User: Which surface of the target, a DUF2914 domain-containing protein from a hydrothermal vent metagenome, does this nanobody cover?

Target: MTEADDSLGKIYFFTNIRDLTGDTIIHRWIYKGKVKAEISFNIKGKRWRVWSSKNLWHTWTGQWKVEVVNQQNELLLTKIFEFRTVPLKKGTGKKNG

Starting nanobody: QVQLVESGGGLVQAGGSLRLSCAASGSISRVYRMGWYRQAPGKERELVAAIYGGGSTDYADSVKGRFTISRDNAKNTVYLQMNSLKPEDTAVYYCNFRELKSSYFDIYVESYWGKGTPVTVSS

Here is the predicted structure of the unmutated complex.
């Protein structure tokens, strides 16, 4: 899920991890080349779903990147998404792009 | 399909050295980790040494300073140099390759195992 579904600009990022028990997986949230958050997950099972979320300020529109890395800082997966705010949001209307 | 072929095991006196080799046949797109495990009779299989795609290494405390893992990327081969061998190093040594797979939101490895090569260290 790369676009906000809740009312506060909160974005979720999910990663399904299989057969990496014992590793640490990190979600690195990046905006304009700067790391805004890193969330670490210790993988404790053969099938392990992890997720992180971030509340995005209304001025942080544009391209975001979530890099998924391991404890050796090796890039495993990258996802890029566009964050946009809807004009004049009044609580009940939802508009995607 | 991937097959792993181990070599270099055998009988050696305490204080001696052995060099294990493990070559992968077939196509592996991205190696996440290569490693050596061992299992002595009556004990659980344990990690001995691992080398990641980026070159970083990890060693069991019991072999640190005596064993060295290395690789030859051109040959898809991993090596374990075992020096200063002790009777407690006696075990079957298994090669393991982990291939990284990722798509959309999924990250996983596909594991390949060798059949094992016995190492016996006599006093």
């Amino acid at each position: 899920m790369t676009e906000a579904d809740d009312s506060l600009g909160k974005i979720y990022f999910f990663t399904n991890i299989r057969d990496l028990t014992g590793d640490t997986i990190i979600h690195r949230w990046i905006y304009k080349g700067k790391v805004k958050a890193e969330i670490s997950f210790n993988i404790k099972g053969k099938r392990w779903r992890v997720w992180s979320s971030k509340n995005l300020w209304h001025t942080w529109t544009g391209q975001w990147k979530v890099e998924v890395v391991n404890q050796q800082n090796e890039l495993l997966l990258t996802k890029i998404f566009e964050f946009r705010t809807v004009p004049l949001k009044k609580g009940t209307g939802k508009k995607n792009g | 399909q991937v097959q792993l072929v181990e070599s270099g095991g055998g009988l050696v006196q305490a204080g001696g050295s052995l060099r294990l080799s493990c070559a992968a046949s077939g196509s592996i797109s991205r190696v996440y980790r290569m490693g050596w495990y061992r299992q002595a009779p009556g004990k659980e299989r344990e990690l001995v040494a691992a080398i990641y795609g980026g070159g970083s290494t990890d060693y069991a405390d019991s072999v640190k300073g005596r064993f060295t893992i290395s690789r030859d990327n051109a040959k898809n081969t991993v090596y374990l140099q075992m020096n200063s061998l002790k009777p407690e190093d006696t075990a079957v040594y298994y090669c393991n390759f982990r291939e990284l797979k990722s798509s959309y939101f999924d990250i996983y490895v596909e594991s390949y195992w060798g059949k094992g090569t016995p190492v016996t260290v006599s006093s």

Reply: It covers strands and adjoining loops in the target stretches Phe13 to Asp23 and Val68 to Lys79. The nanobody's CDR3 pairs backbone to backbone with the strand bearing target Asn16 and Arg18, while CDR1 and CDR2 sit around the loop bearing target Gln72 and Glu74. Numbering is sequential along each chain and follows no antibody scheme. Every structure and change in binding described here is predicted rather than measured.

User: What does the first step, binder tyrosine 108 to aspartate in CDR3, do?

Reply: It is expected to hurt, so the starting design remains the current lead. Tyr108 rests against target Arg18. Aspartate keeps that contact and adds a salt bridge, but binder Ile107 loses touch with target Ile17. The charge pair apparently cannot make up for the aromatic ring.

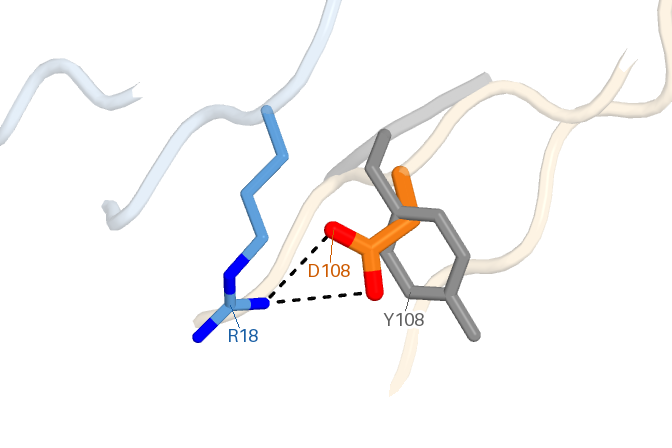
Tyrosine 108 to aspartate beside target Arg18, with the old side chain gray, the new one orange and the target blue. The close-ups each come from a single predicted structure, whose polar contacts are dashed; the text counts only contacts that most of the models share.

User: And leucine 100 to tryptophan, also in CDR3?

Reply: Computed binding goes down sharply, and leucine stays. Leu100 lies against target Leu76, whereas the tryptophan variant cannot be placed reliably. The large ring may not fit, though there are no contacts to confirm that.

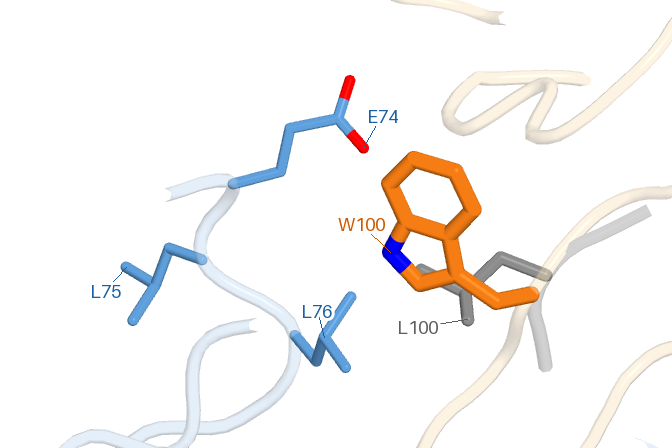
Leucine 100 to tryptophan, with target Glu74, Leu75 and Leu76.

User: What about tyrosine 108 to tryptophan?

Reply: This substitution is predicted to be beneficial and joins the current lead. Tryptophan lies against target Arg18 as tyrosine does, and its broader ring may cover the flat guanidinium group better. Nearby, binder Tyr104 gains a backbone hydrogen bond to target Lys79, and binder Asp106 settles against target Asn16.

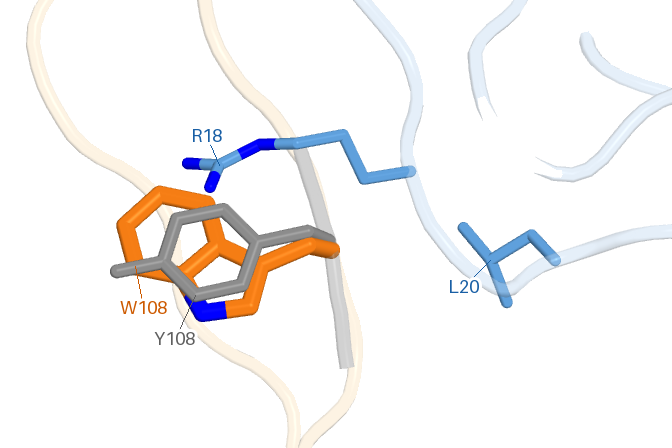
Tyrosine 108 to tryptophan, with target Arg18 and Leu20.

User: Next door in CDR3, how does valine 109 to threonine fare?

Reply: It is predicted to be neutral, so valine stays. Val109 touches target Asp19 and Leu20. Threonine, similar in shape, keeps the Leu20 contact, hydrogen bonds to the Asp19 backbone and pairs its own backbone with that of target Arg18. The new bonds may only repay the cost of taking polar groups out of water.

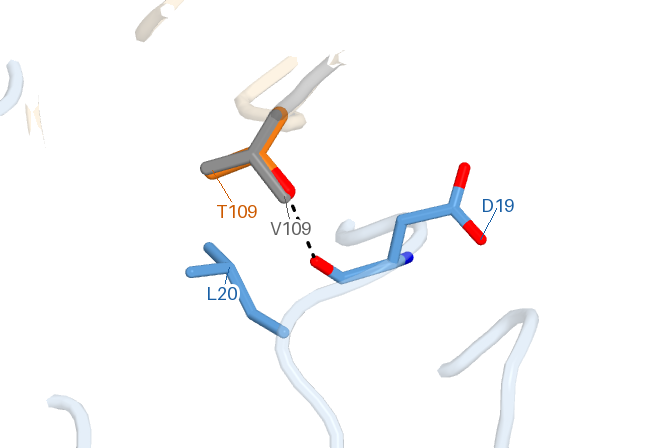
Valine 109 to threonine, with target Asp19 and Leu20.

User: In CDR1, what happens with tyrosine 32 to asparagine?

Reply: It is expected to hurt badly and is dropped. Tyr32 lies against target Leu20 and Leu76 and hydrogen bonds to target Asp23 and Asn70. The shorter asparagine only grazes target Asn70 and Glu74, and binder Tyr104 loses its bond to target Lys79. Binder Arg98 gains a salt bridge with target Asp23, and binder Ser102 a hydrogen bond to the Leu76 backbone, but these evidently do not compensate.

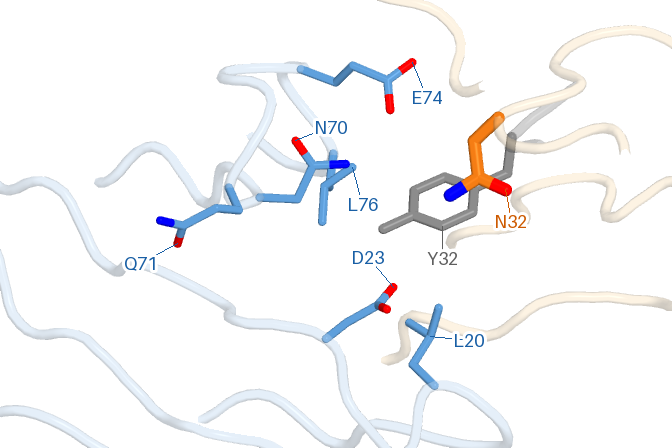
Tyrosine 32 to asparagine, with target Leu20, Asp23, Asn70, Glu74 and Leu76.

User: And aspartate 106 to lysine in CDR3?

Reply: Computed binding goes down, so aspartate is retained. In the current lead, Asp106 hydrogen bonds to target Asn16 and forms a salt bridge with target Arg18. Lysine touches both but makes neither bond, and its positive charge near Arg18 probably adds repulsion.

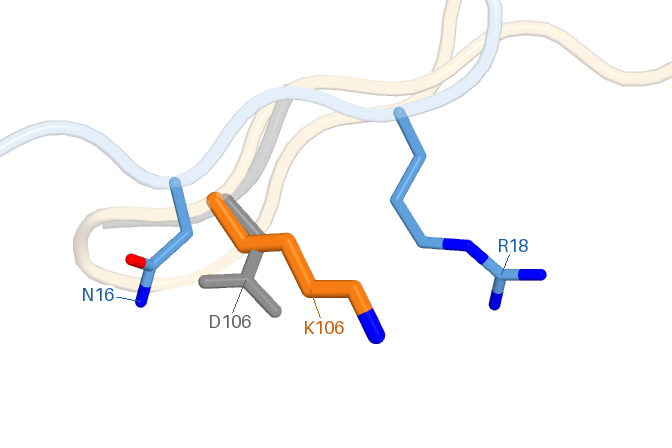
Aspartate 106 to lysine, with target Asn16 and Arg18.

User: What does tyrosine 32 to arginine do?

Reply: This step is predicted to be strongly deleterious and is not kept. Arginine forms a salt bridge with target Asp23 but gives up the packing on target Leu20 and Leu76 and the bond to Asn70. Binder Leu100 now reaches Leu20 and binder Ser102 bonds to the Leu76 backbone, while binder Tyr52 and Tyr104 lose their target contacts. A matching charge seems a poor trade for the ring in this partly hydrophobic spot.

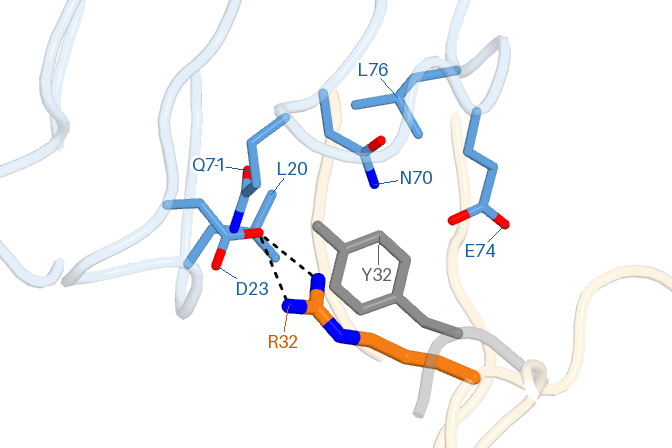
Tyrosine 32 to arginine, with target Leu20, Asp23, Asn70 and Leu76.

User: And tyrosine 32 to glutamate?

Reply: It is expected to hurt, and tyrosine stays. The ring's packing and hydrogen bonds disappear, and a negative charge sits near target Asp23, which gains a salt bridge with binder Arg98. The contacts do not explain why the penalty is milder than for asparagine or arginine.

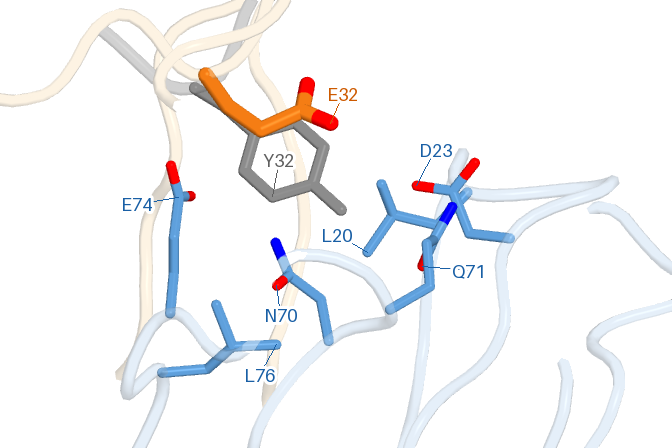
Tyrosine 32 to glutamate, with target Leu20, Asp23, Asn70 and Leu76.

User: How about tyrosine 32 to isoleucine?

Reply: Computed binding goes down steeply, leaving the current lead unchanged. No dependable bound arrangement emerges. Isoleucine is hydrophobic, but it probably lacks the reach of tyrosine, and its side chain cannot hydrogen bond to target Asp23 or Asn70.

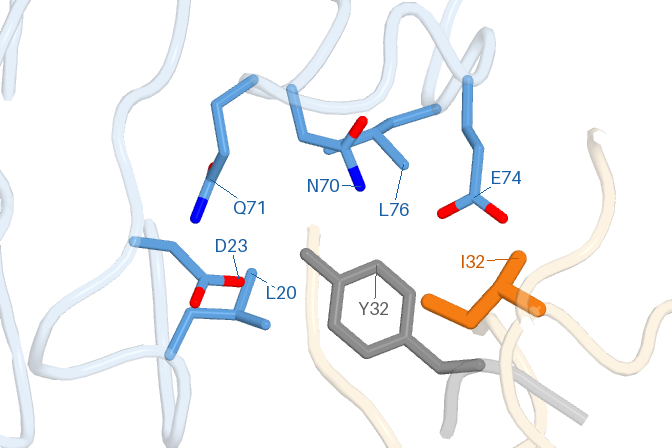
Tyrosine 32 to isoleucine, with target Leu20, Asp23, Asn70 and Leu76.

User: Back in CDR3, what comes of isoleucine 107 to aspartate?

Reply: It is predicted to be highly deleterious and is discarded. Ile107 nestles among target Thr15, Val68, Leu76 and Leu77, while its backbone pairs with target Asn16 and Arg18. The variant's placement is uncertain, but burying a charge in this largely nonpolar patch is likely to be costly.

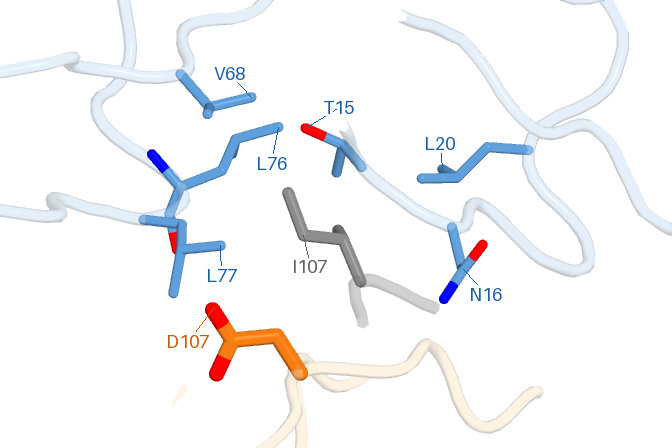
Isoleucine 107 to aspartate, overlaid on the earlier design's pose, with target Thr15, Val68, Leu76 and Leu77.

User: And isoleucine 107 to histidine?

Reply: This is also expected to hurt greatly, so isoleucine stays. Again there is no trustworthy model of the complex. A flat, polar ring presumably fits against target Val68, Leu76 and Leu77 less well than a branched hydrocarbon does.

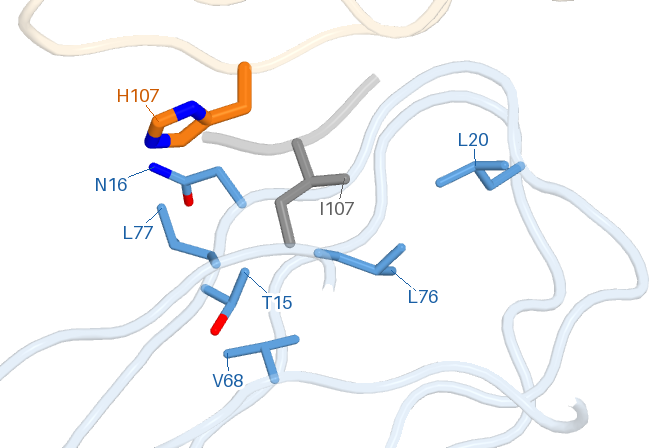
Isoleucine 107 to histidine, overlaid on the earlier design's pose, with target Thr15, Val68, Leu76 and Leu77.

User: What about tyrosine 32 to phenylalanine?

Reply: Computed binding goes down by a wide margin, and the substitution is rejected. Only the hydroxyl is removed, yet the nanobody can no longer be positioned with confidence. Together with the other replacements, this suggests that the site needs both the ring and the hydroxyl's bonds to target Asp23 and Asn70.

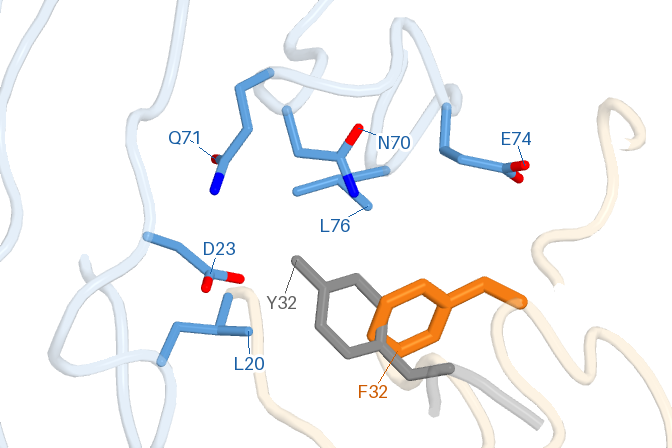
Tyrosine 32 to phenylalanine, with target Leu20, Asp23, Asn70 and Leu76.

User: In CDR2, how does tyrosine 52 to phenylalanine fare?

Reply: The predicted effect is neutral, and the current lead stands. Either ring leans on target Gln72, so this hydroxyl appears to contribute little.

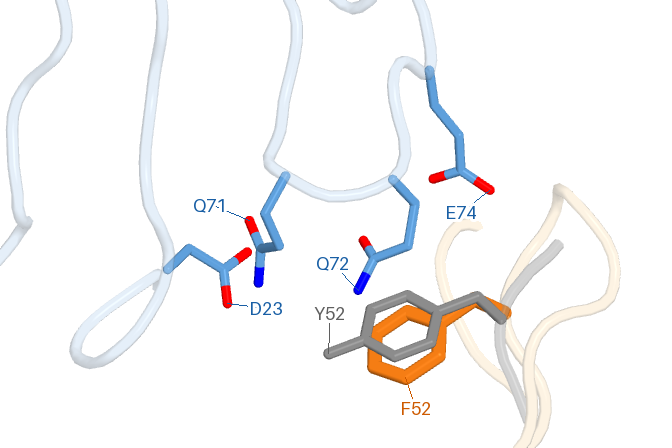
Tyrosine 52 to phenylalanine, with target Asp23, Gln71, Gln72 and Glu74.

User: And tyrosine 104 to arginine in CDR3?

Reply: Computed binding stays about level, so the change is not carried forward. Both residues hydrogen bond to target Lys79 through their backbone, which may be why swapping the side chain matters little.

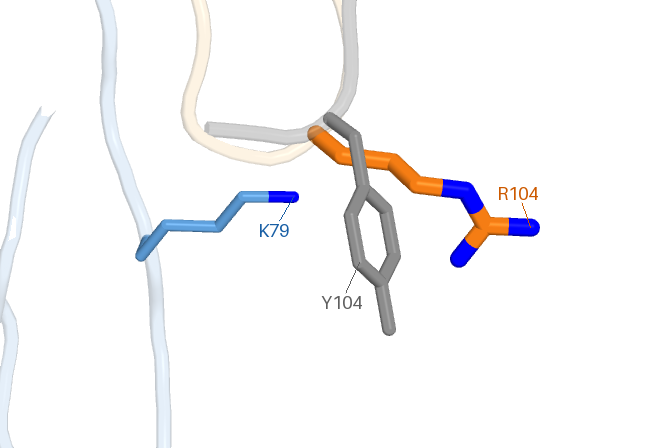
Tyrosine 104 to arginine, with target Lys79.

User: What does tyrosine 52 to tryptophan do?

Reply: It is expected to help, and it enters the current lead alongside Trp108. Like tyrosine, tryptophan rests on target Gln72. It gains no new partner, so the reason is uncertain, but a larger ring may cover the glutamine more fully than tyrosine or phenylalanine can.

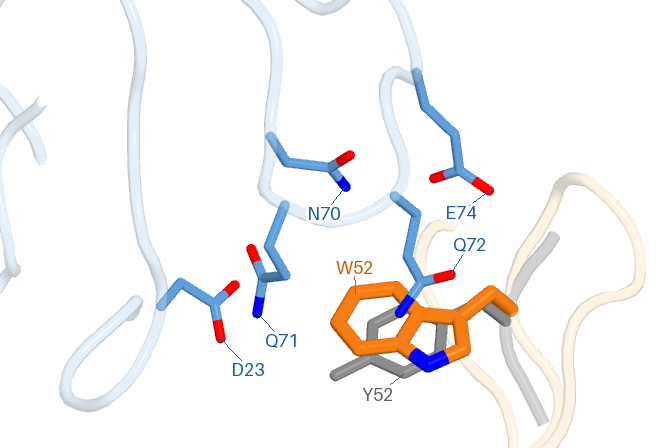
Tyrosine 52 to tryptophan, with target Asp23, Asn70, Gln71, Gln72 and Glu74.

User: And phenylalanine 105 to asparagine in CDR3?

Reply: This step is predicted to be neutral, and phenylalanine stays. Asparagine gives up packing against target Phe13 and Lys79 but hydrogen bonds to the backbone of target Phe14, and the backbone pairing with target Asn16 survives. Binder Asp106 loses its salt bridge with target Arg18. The gain and losses may roughly cancel.

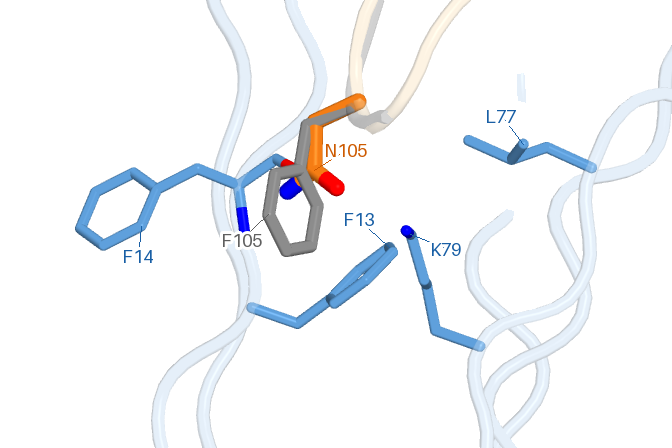
Phenylalanine 105 to asparagine, with target Phe13, Phe14, Leu77 and Lys79.

User: Which design comes out best overall?

Reply: The one combining tyrosine 108 to tryptophan with tyrosine 52 to tryptophan. It is predicted to bind far better than the starting nanobody, with moderate confidence in the modelled interface.

Final nanobody: QVQLVESGGGLVQAGGSLRLSCAASGSISRVYRMGWYRQAPGKERELVAAIWGGGSTDYADSVKGRFTISRDNAKNTVYLQMNSLKPEDTAVYYCNFRELKSSYFDIWVESYWGKGTPVTVSS

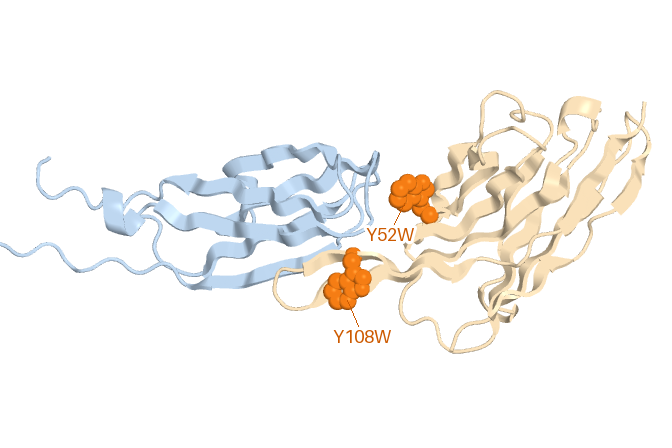
The whole final complex, with the target pale blue, the binder pale orange and the changed side chains, Trp52 and Trp108, as orange spheres.

User: So what does this target want from a binder?

Reply: The predictions favor a CDR3 whose backbone pairs with target Asn16 and Arg18, with hydrophobic binder Ile107 set among target Thr15, Val68, Leu76 and Leu77. In CDR1 they favor Tyr32, whose ring meets target leucines while its hydroxyl reaches target Asp23 and Asn70. They also favor broad aromatic rings at binder positions 52 and 108, against target Gln72 and Arg18 respectively, with binder Asp106 near Arg18 and binder Leu100 on target Leu76.

Binder positions 104, 105 and 109 each tolerate the replacement tried there, though added hydrogen bonds bring no clear predicted gain. The things to avoid are replacing Tyr32, a polar or charged side chain at 107, tryptophan's bulk at 100, a positive charge at 106, and trading the ring at 32 or 108 for a salt bridge.